The target is a YjcQ family protein from Priestia, possibly a single domain of it: MNREKIRYSILKEIDNGNRPLHTEYEITQNEFCDIIQNFIDEGLLANAKVERMGSNKRVALIKGSRVTTEGKEYLSKNTAWSKAYSLAKEIRDWVK

The starting binder is a nanobody, numbered sequentially along its chain: EVQLVESGGGLVQAGGSLRLSCVASGITDGLLFMAWYRQPPGNERDWVATIDRVEEDYADSVKGRFTVSRDNAKNTLYLQMNSLEPEDTATYYCWDIYEDIWGQGTLVTVSS

Co-folded model of the target and the binder:
Amino acid sequence: MNREKIRYSILKEIDNGNRPLHTEYEITQNEFCDIIQNFIDEGLLANAKVERMGSNKRVALIKGSRVTTEGKEYLSKNTAWSKAYSLAKEIRDWVK
Amino acid sequence: EVQLVESGGGLVQAGGSLRLSCVASGITDGLLFMAWYRQPPGNERDWVATIDRVEEDYADSVKGRFTVSRDNAKNTLYLQMNSLEPEDTATYYCWDIYEDIWGQGTLVTVSS
């Protein structure tokens, strides 16, 4: 799955009240943590933390997190997925 | 409400084995992302092991000696601890990462 598609999907799932897991996207826990940390740093996600787990591992704590106003604007203004969805057939090339 | 209760701790001689259990109640989706931590006396909690749908992972200090597993039919997480050393003495906690809920802990004491 394309990295940008994964990013959008994770934030969208959180905004829908779900709690996505890294295993749903075939990415590592550390890659998932990078994405969550970027959301925090960009101000898109509130009430989330990324914490160390041992020397080389991290965990993302997203229960009770919420998408910020800026995050909702990101979701609504990121038209790459909206355009690809309305053109349906082109989105399939991004999944490759 | 999700609640976790650990059991199986106790006193064991070095070189011995114990199996810890963590029984979850109030779970609707199964044990999706779980961890074992331990807190040695007077120290902070240290990560021991993690289990999710695809893999298990372990702290270097316990690799080859400890095995994490789960039984979703019983909503139970296990930690099999073999070749125990005095340094393994700690209160062991299970953590449901997905629900962000901790158990109350079970004490393991390893005598030399």
């Amino acid at each position: 799955m394309n990295r940008e598609k994964i990013r959008y999907s994770i934030l969208k799932e959180i905004d829908n009240g779900n709690r996505p897991l890294h295993t749903e996207y075939e990415i590592t826990q550390n890659e998932f943590c990078d994405i969550i940390q970027n959301f925090i740093d960009e101000g898109l996600l509130a009430n989330a933390k990324v914490e160390r787990m041992g020397s080389n591992k991290r965990v993302a704590l997203i229960k009770g997190s919420r998408v910020t106003t800026e995050g909702k604007e990101y979701l609504s203004k990121n038209t790459a997925w909206s355009k690809a969805y309305s053109l349906a057939k082109e989105i399939r090339d991004w999944v490759k | 409400e999700v609640q976790l209760v650990e059991s199986g701790g106790g006193l064991v001689q070095a070189g011995g084995s114990l199996r810890l259990s963590c029984v979850a109640s109030g779970i609707t989706d199964g044990l999706l992302f779980m961890a074992w931590y331990r807190q040695p006396p007077g120290n902070e909690r240290d990560w021991v092991a993690t289990i999710d749908r695809v893999e298990e992972d372990y702290a270097d200090s316990v690799k080859g000696r400890f095995t994490v597993s789960r039984d979703n039919a019983k909503n139970t997480l296990y930690l099999q601890m073999n070749s125990l050393e005095p340094e393994d003495t700690a209160t062991y906690y299970c953590w449901d990462i997905y629900e962000d809920i901790w158990g109350q802990g079970t004490l393991v004491t390893v005598s030399s």

Every structure and effect on binding described here comes from computation, and none has been measured.

We begin in the binder's CDR2 with R53→Q and V54→R. R53 hydrogen-bonds to the backbone of the target's T23, and V54 rests against that threonine. The pair is predicted to be highly advantageous, and we keep both. Q53 hydrogen-bonds to T23, while R54 bonds to the target's backbone at H22, T23 and I27. Arginine's long, donor-rich side chain plausibly suits those exposed carbonyls, though either change could contribute.

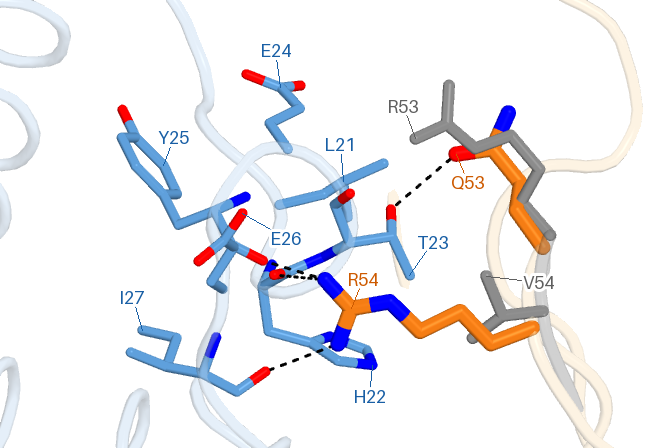
R53→Q and V54→R near the target's H22, T23 and I27, with old side chains gray, new ones orange and target residues blue. Each close-up shows one of several predicted models, with close polar atoms joined by dashes; the text goes by what most predictions agree on, which may be fewer bonds.

The next step is F33→D in CDR1, where the phenylalanine lies against the target's L21, H22, Q29 and V59. This is predicted to be severely damaging. The aspartate forms a salt bridge with the target's R19, but the ring's contacts go, and the binder's Y98 loses its backbone bond to R19. A charge seems a poor substitute on this partly greasy patch.

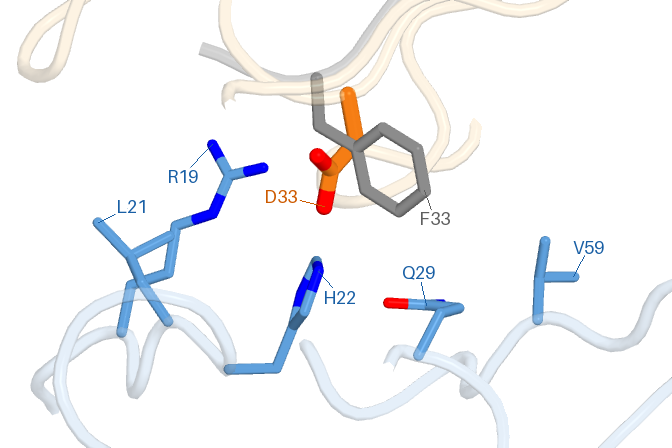
F33→D with the target's R19, L21, H22, Q29 and V59.

Now F33→L is paired with R54→V, replacing that same ring and the arginine bonded to the target's backbone. The prediction is heavy damage. The model cannot place the binder reliably. Valine cannot make arginine's side-chain hydrogen bonds, a possible cause, but the changes are not separated.

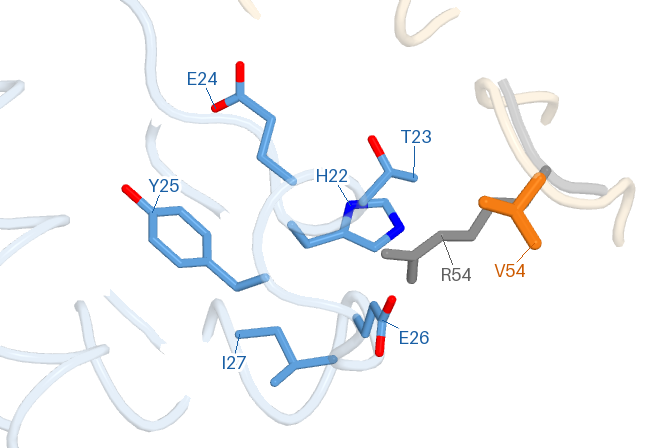
R54→V beside the target's H22, T23 and I27.

Consider D52→Y with D100→W. The binder's D52 hydrogen-bonds to the target's H22 and touches T23, while D100 only grazes the target's K63. Together they are predicted to be very damaging. No dependable complex emerges; large rings may simply not fit where small acids sat.

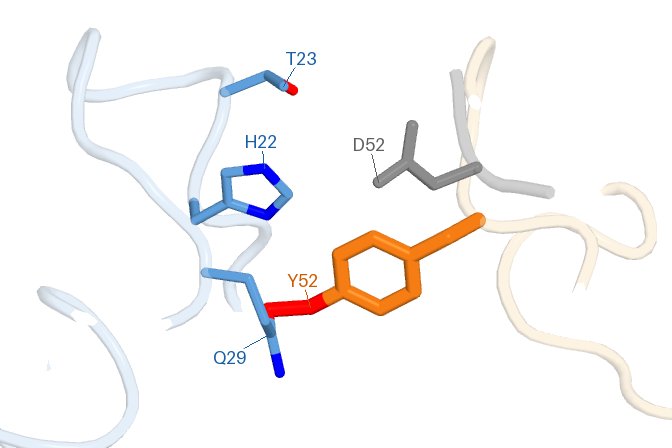
D52→Y near the target's H22, T23 and Q29.

R54→N and D57→N replace the binder's backbone-bonding arginine and an aspartate that forms a salt bridge with the target's K57. Severe damage is predicted, and the binder's position becomes uncertain. Asparagine has neither the reach of the first nor the charge of the second, and either loss could matter.

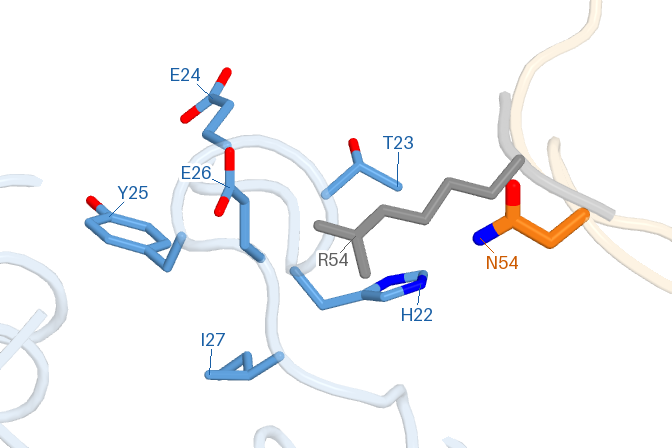
R54→N alongside the target's H22, T23 and I27.

D100→H, in CDR3, alters just the residue that grazes the target's K63. It is predicted to be strongly damaging. The histidine meets the target's L61, while the binder's Y98 and E99 lose their backbone hydrogen bonds to R19 and K63. The aspartate may help hold the loop in shape despite touching so little.

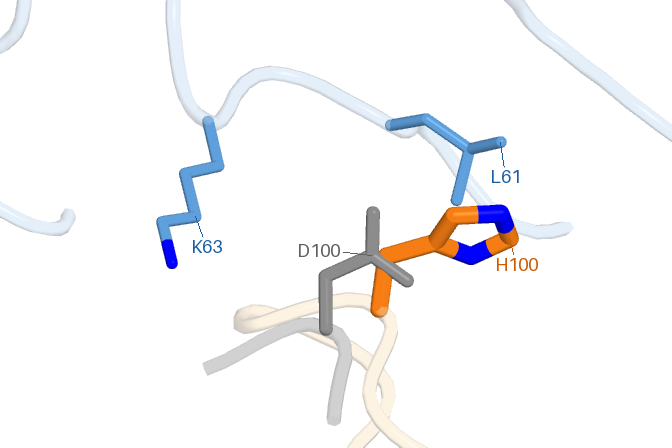
D100→H with the target's L61 and K63.

With F33→A and R54→N, we shorten both the binder's ring against L21 and its arginine along the target's backbone. This combination is predicted to be very damaging. There is no trustworthy structure to inspect, but lost nonpolar surface and lost hydrogen bonds are both plausible causes.

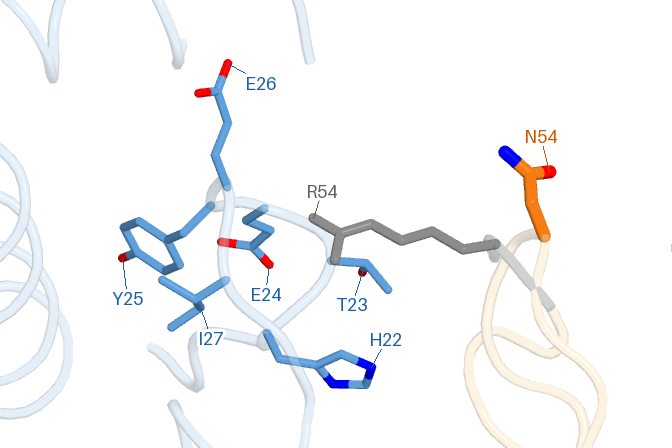
R54→N, laid onto the earlier design's pose, near the target's H22, T23 and I27.

I97→Y changes a CDR3 residue that sits against the target's V59. The step is predicted to be highly damaging. The binder finds no convincing placement, perhaps because tyrosine is too large for the space beside that valine.

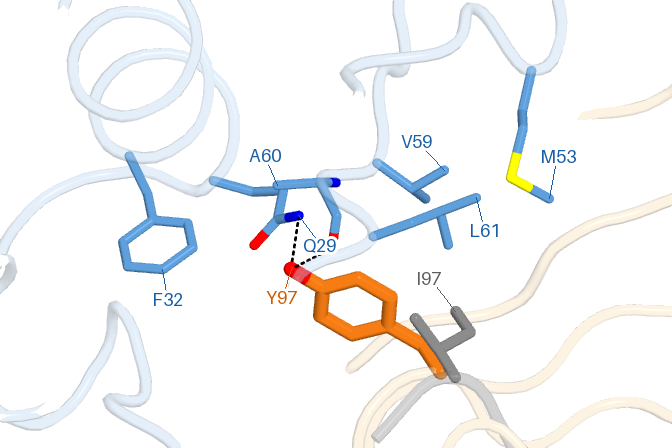
I97→Y among the target's M53, V59 and L61.

Next door comes Y98→N. The tyrosine lies across the target's R19 and L21, and its backbone hydrogen-bonds to R19. The change is predicted to be damaging. Asparagine retains only the L21 contact, and the binder's E99 loses its salt bridge to the target's K63. The broad ring probably steadies this stretch of loop.

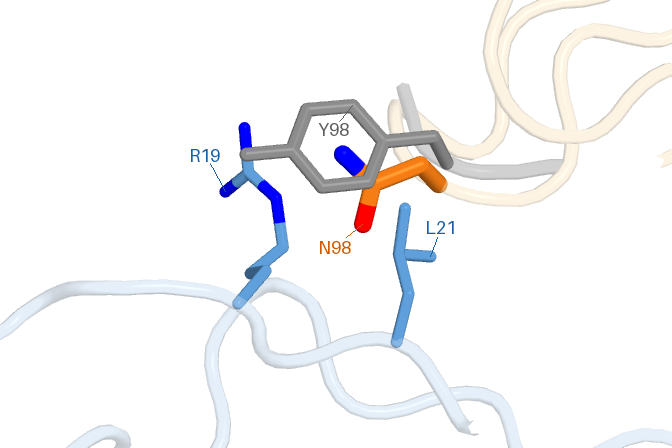
Y98→N beside the target's R19 and L21.

D52→Y returns, now with Y98→I, replacing the binder's hydrogen-bond partner for H22 and its ring over R19 and L21. The pair is predicted to do great damage. The modelled complex is unreliable, so we cannot divide the blame.

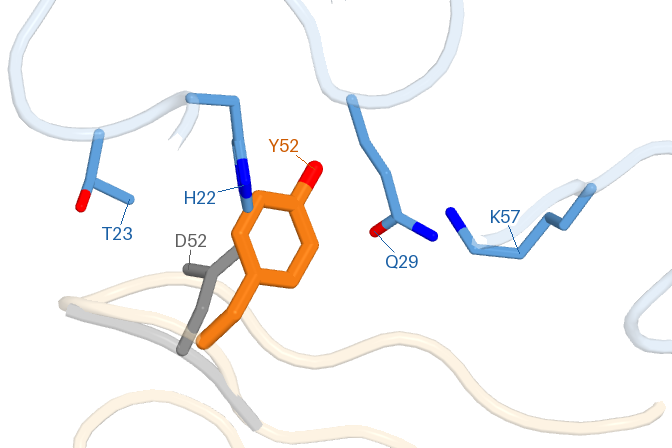
D52→Y, laid onto the earlier design's pose, with the target's H22, T23 and Q29.

D29→H changes a CDR1 residue with no consistent contact to the target. It is predicted to be advantageous, and joins the best design so far. The histidine makes no lasting contact either, so the contacts do not explain the gain.

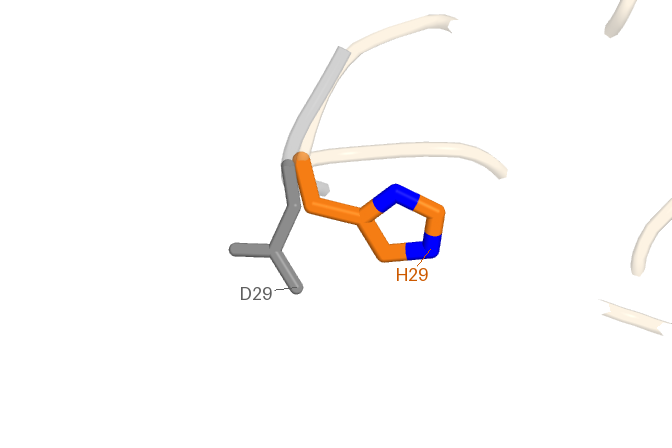
D29→H, with no target residue close enough to draw.

F33→W enlarges the binder's ring, which now touches the target's L21, H22 and Q29. Here the change is predicted to be damaging. Tryptophan hydrogen-bonds to Q29 and reaches V59, but leaves L21. Keeping nonpolar contact with that leucine may matter more than adding a hydrogen bond.

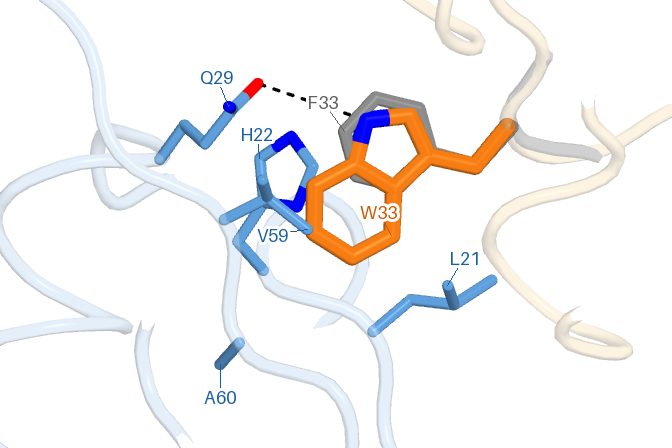
F33→W with the target's L21, H22, Q29 and V59.

Then come D57→G and Y98→A, at the binder's salt bridge to K57 and its ring over R19 and L21. Heavy damage is predicted. The model settles on no clear arrangement, plausibly because interactions are stripped from separate loops at once.

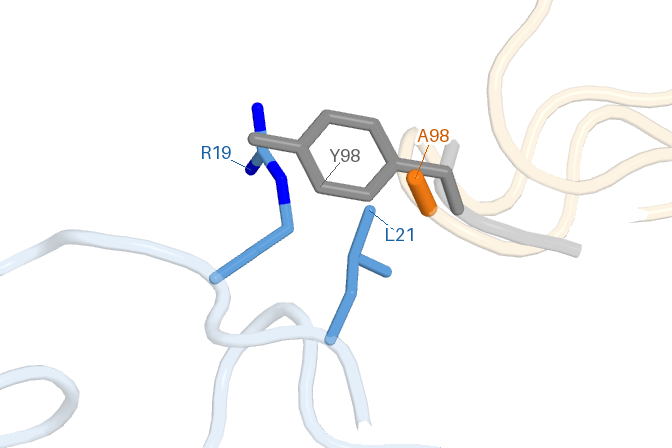
Y98→A next to the target's R19 and L21.

Now take F33→L with T50→Y. The phenylalanine touches the target's L21, H22 and Q29, and the threonine, in CDR2, touches its M53. The pair is predicted to be advantageous, and both are carried forward. L33 keeps the L21 contact, while Y50 spans M53 and the target's K57. The binder's E55 gains a salt bridge to K57, and its W95 reaches M53. A ring should suit the long methionine and lysine side chains, though this step cannot assign the credit.

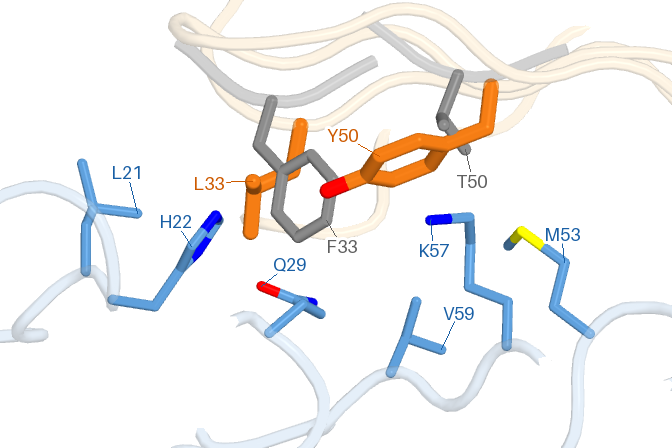
F33→L and T50→Y near the target's L21, H22, M53 and K57.

Y50→L replaces the tyrosine that spans the target's M53 and K57. This is predicted to be damaging. Leucine touches only M53, the binder's E55 loses its salt bridge, and its L33 slips off L21. That suggests the ring's reach toward K57 helps organize the neighboring contacts.

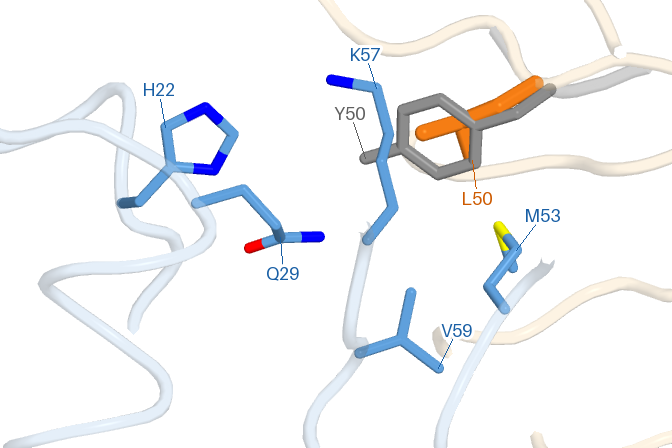
Y50→L with the target's M53, K57 and V59.

Back in CDR3, I97→L and Y98→K alter the residues lying on the target's V59 and on its R19 and L21. The step is predicted to be severely damaging. L97 keeps V59 and adds M53, but K98 holds only L21, and the binder's L33 loses that leucine. Lysine may be repelled by R19, although the change at 97 could share responsibility.

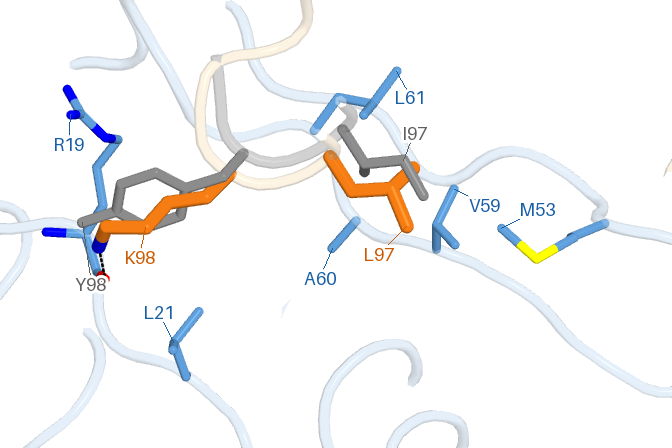
I97→L and Y98→K among the target's R19, L21, M53 and V59.

A35→Y enlarges a binder residue that just brushes the target's M53. The predicted effect is very damaging. The tyrosine hydrogen-bonds to the target's Q29 and touches V59, but the binder's W47 and Y50 both lose M53, and W47 also leaves the target's G54. The added bulk probably displaces better contacts.

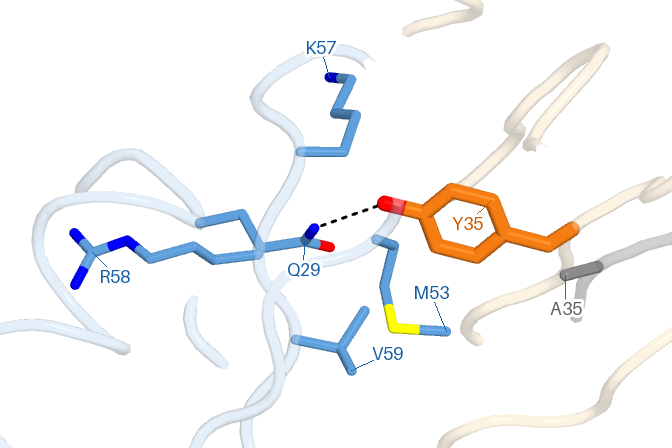
A35→Y near the target's Q29, M53 and V59.

L33→D replaces the binder's leucine against the target's L21. Strong damage is predicted. The aspartate only skims the target's R19, H22 and Q29, and the binder's R54 loses its bond to the T23 backbone. As before, an acid appears ill-suited here.

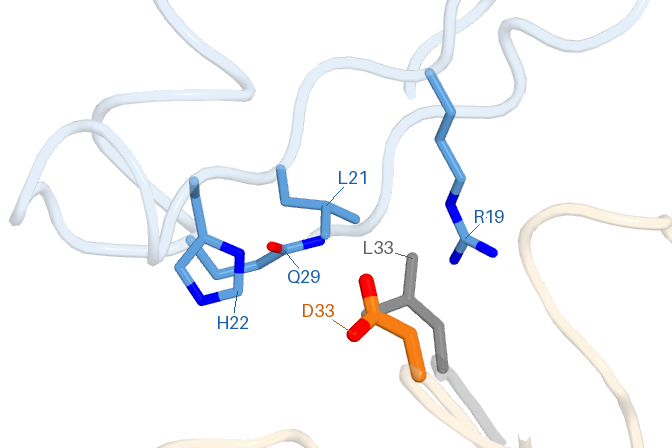
L33→D with the target's R19, L21, H22 and Q29.

The best design overall carries D29→H, F33→L, T50→Y, R53→Q and V54→R. It is predicted to bind far better than the start, with a confidently modelled interface.

Its sequence is: EVQLVESGGGLVQAGGSLRLSCVASGITHGLLLMAWYRQPPGNERDWVAYIDQREEDYADSVKGRFTVSRDNAKNTLYLQMNSLEPEDTATYYCWDIYEDIWGQGTLVTVSS

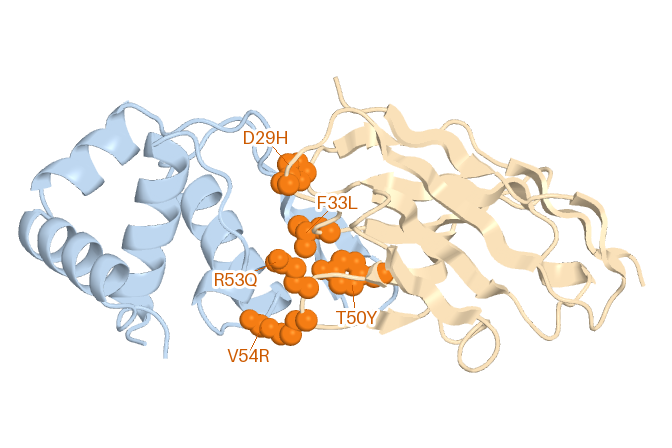
The final complex, with the target pale blue, the binder pale orange and side chains that differ from the start as orange spheres.

So what does this target want? The predictions favor nonpolar cover for its L21, supplied by the binder's L32, Y98 and a leucine or phenylalanine at 33. Over the target's M53, V59 and L61, they favor the aromatic and aliphatic group of W47, Y50, W95 and I97, with tyrosine preferred to leucine at 50.

Around these patches, they favor matched polar partners. The binder's D52 and Q53 hydrogen-bond to the target's H22 and T23, and its long R54 reaches the backbone at T23 and I27. Acids face the target's positive charges: E55 and D57 meet K57, and E99 meets R19 and K63. These polar residues were changed only in pairs or not at all, so their individual worth is less certain. Histidine is preferred to aspartate at binder position 29, for reasons the contacts leave open.

The predictions disfavor aspartate or tryptophan at binder position 33, tyrosine at 35 or 97, histidine in place of D100, and loss of the ring at 98. A new hydrogen bond or salt bridge is not expected to pay when it comes at the cost of the surrounding fit.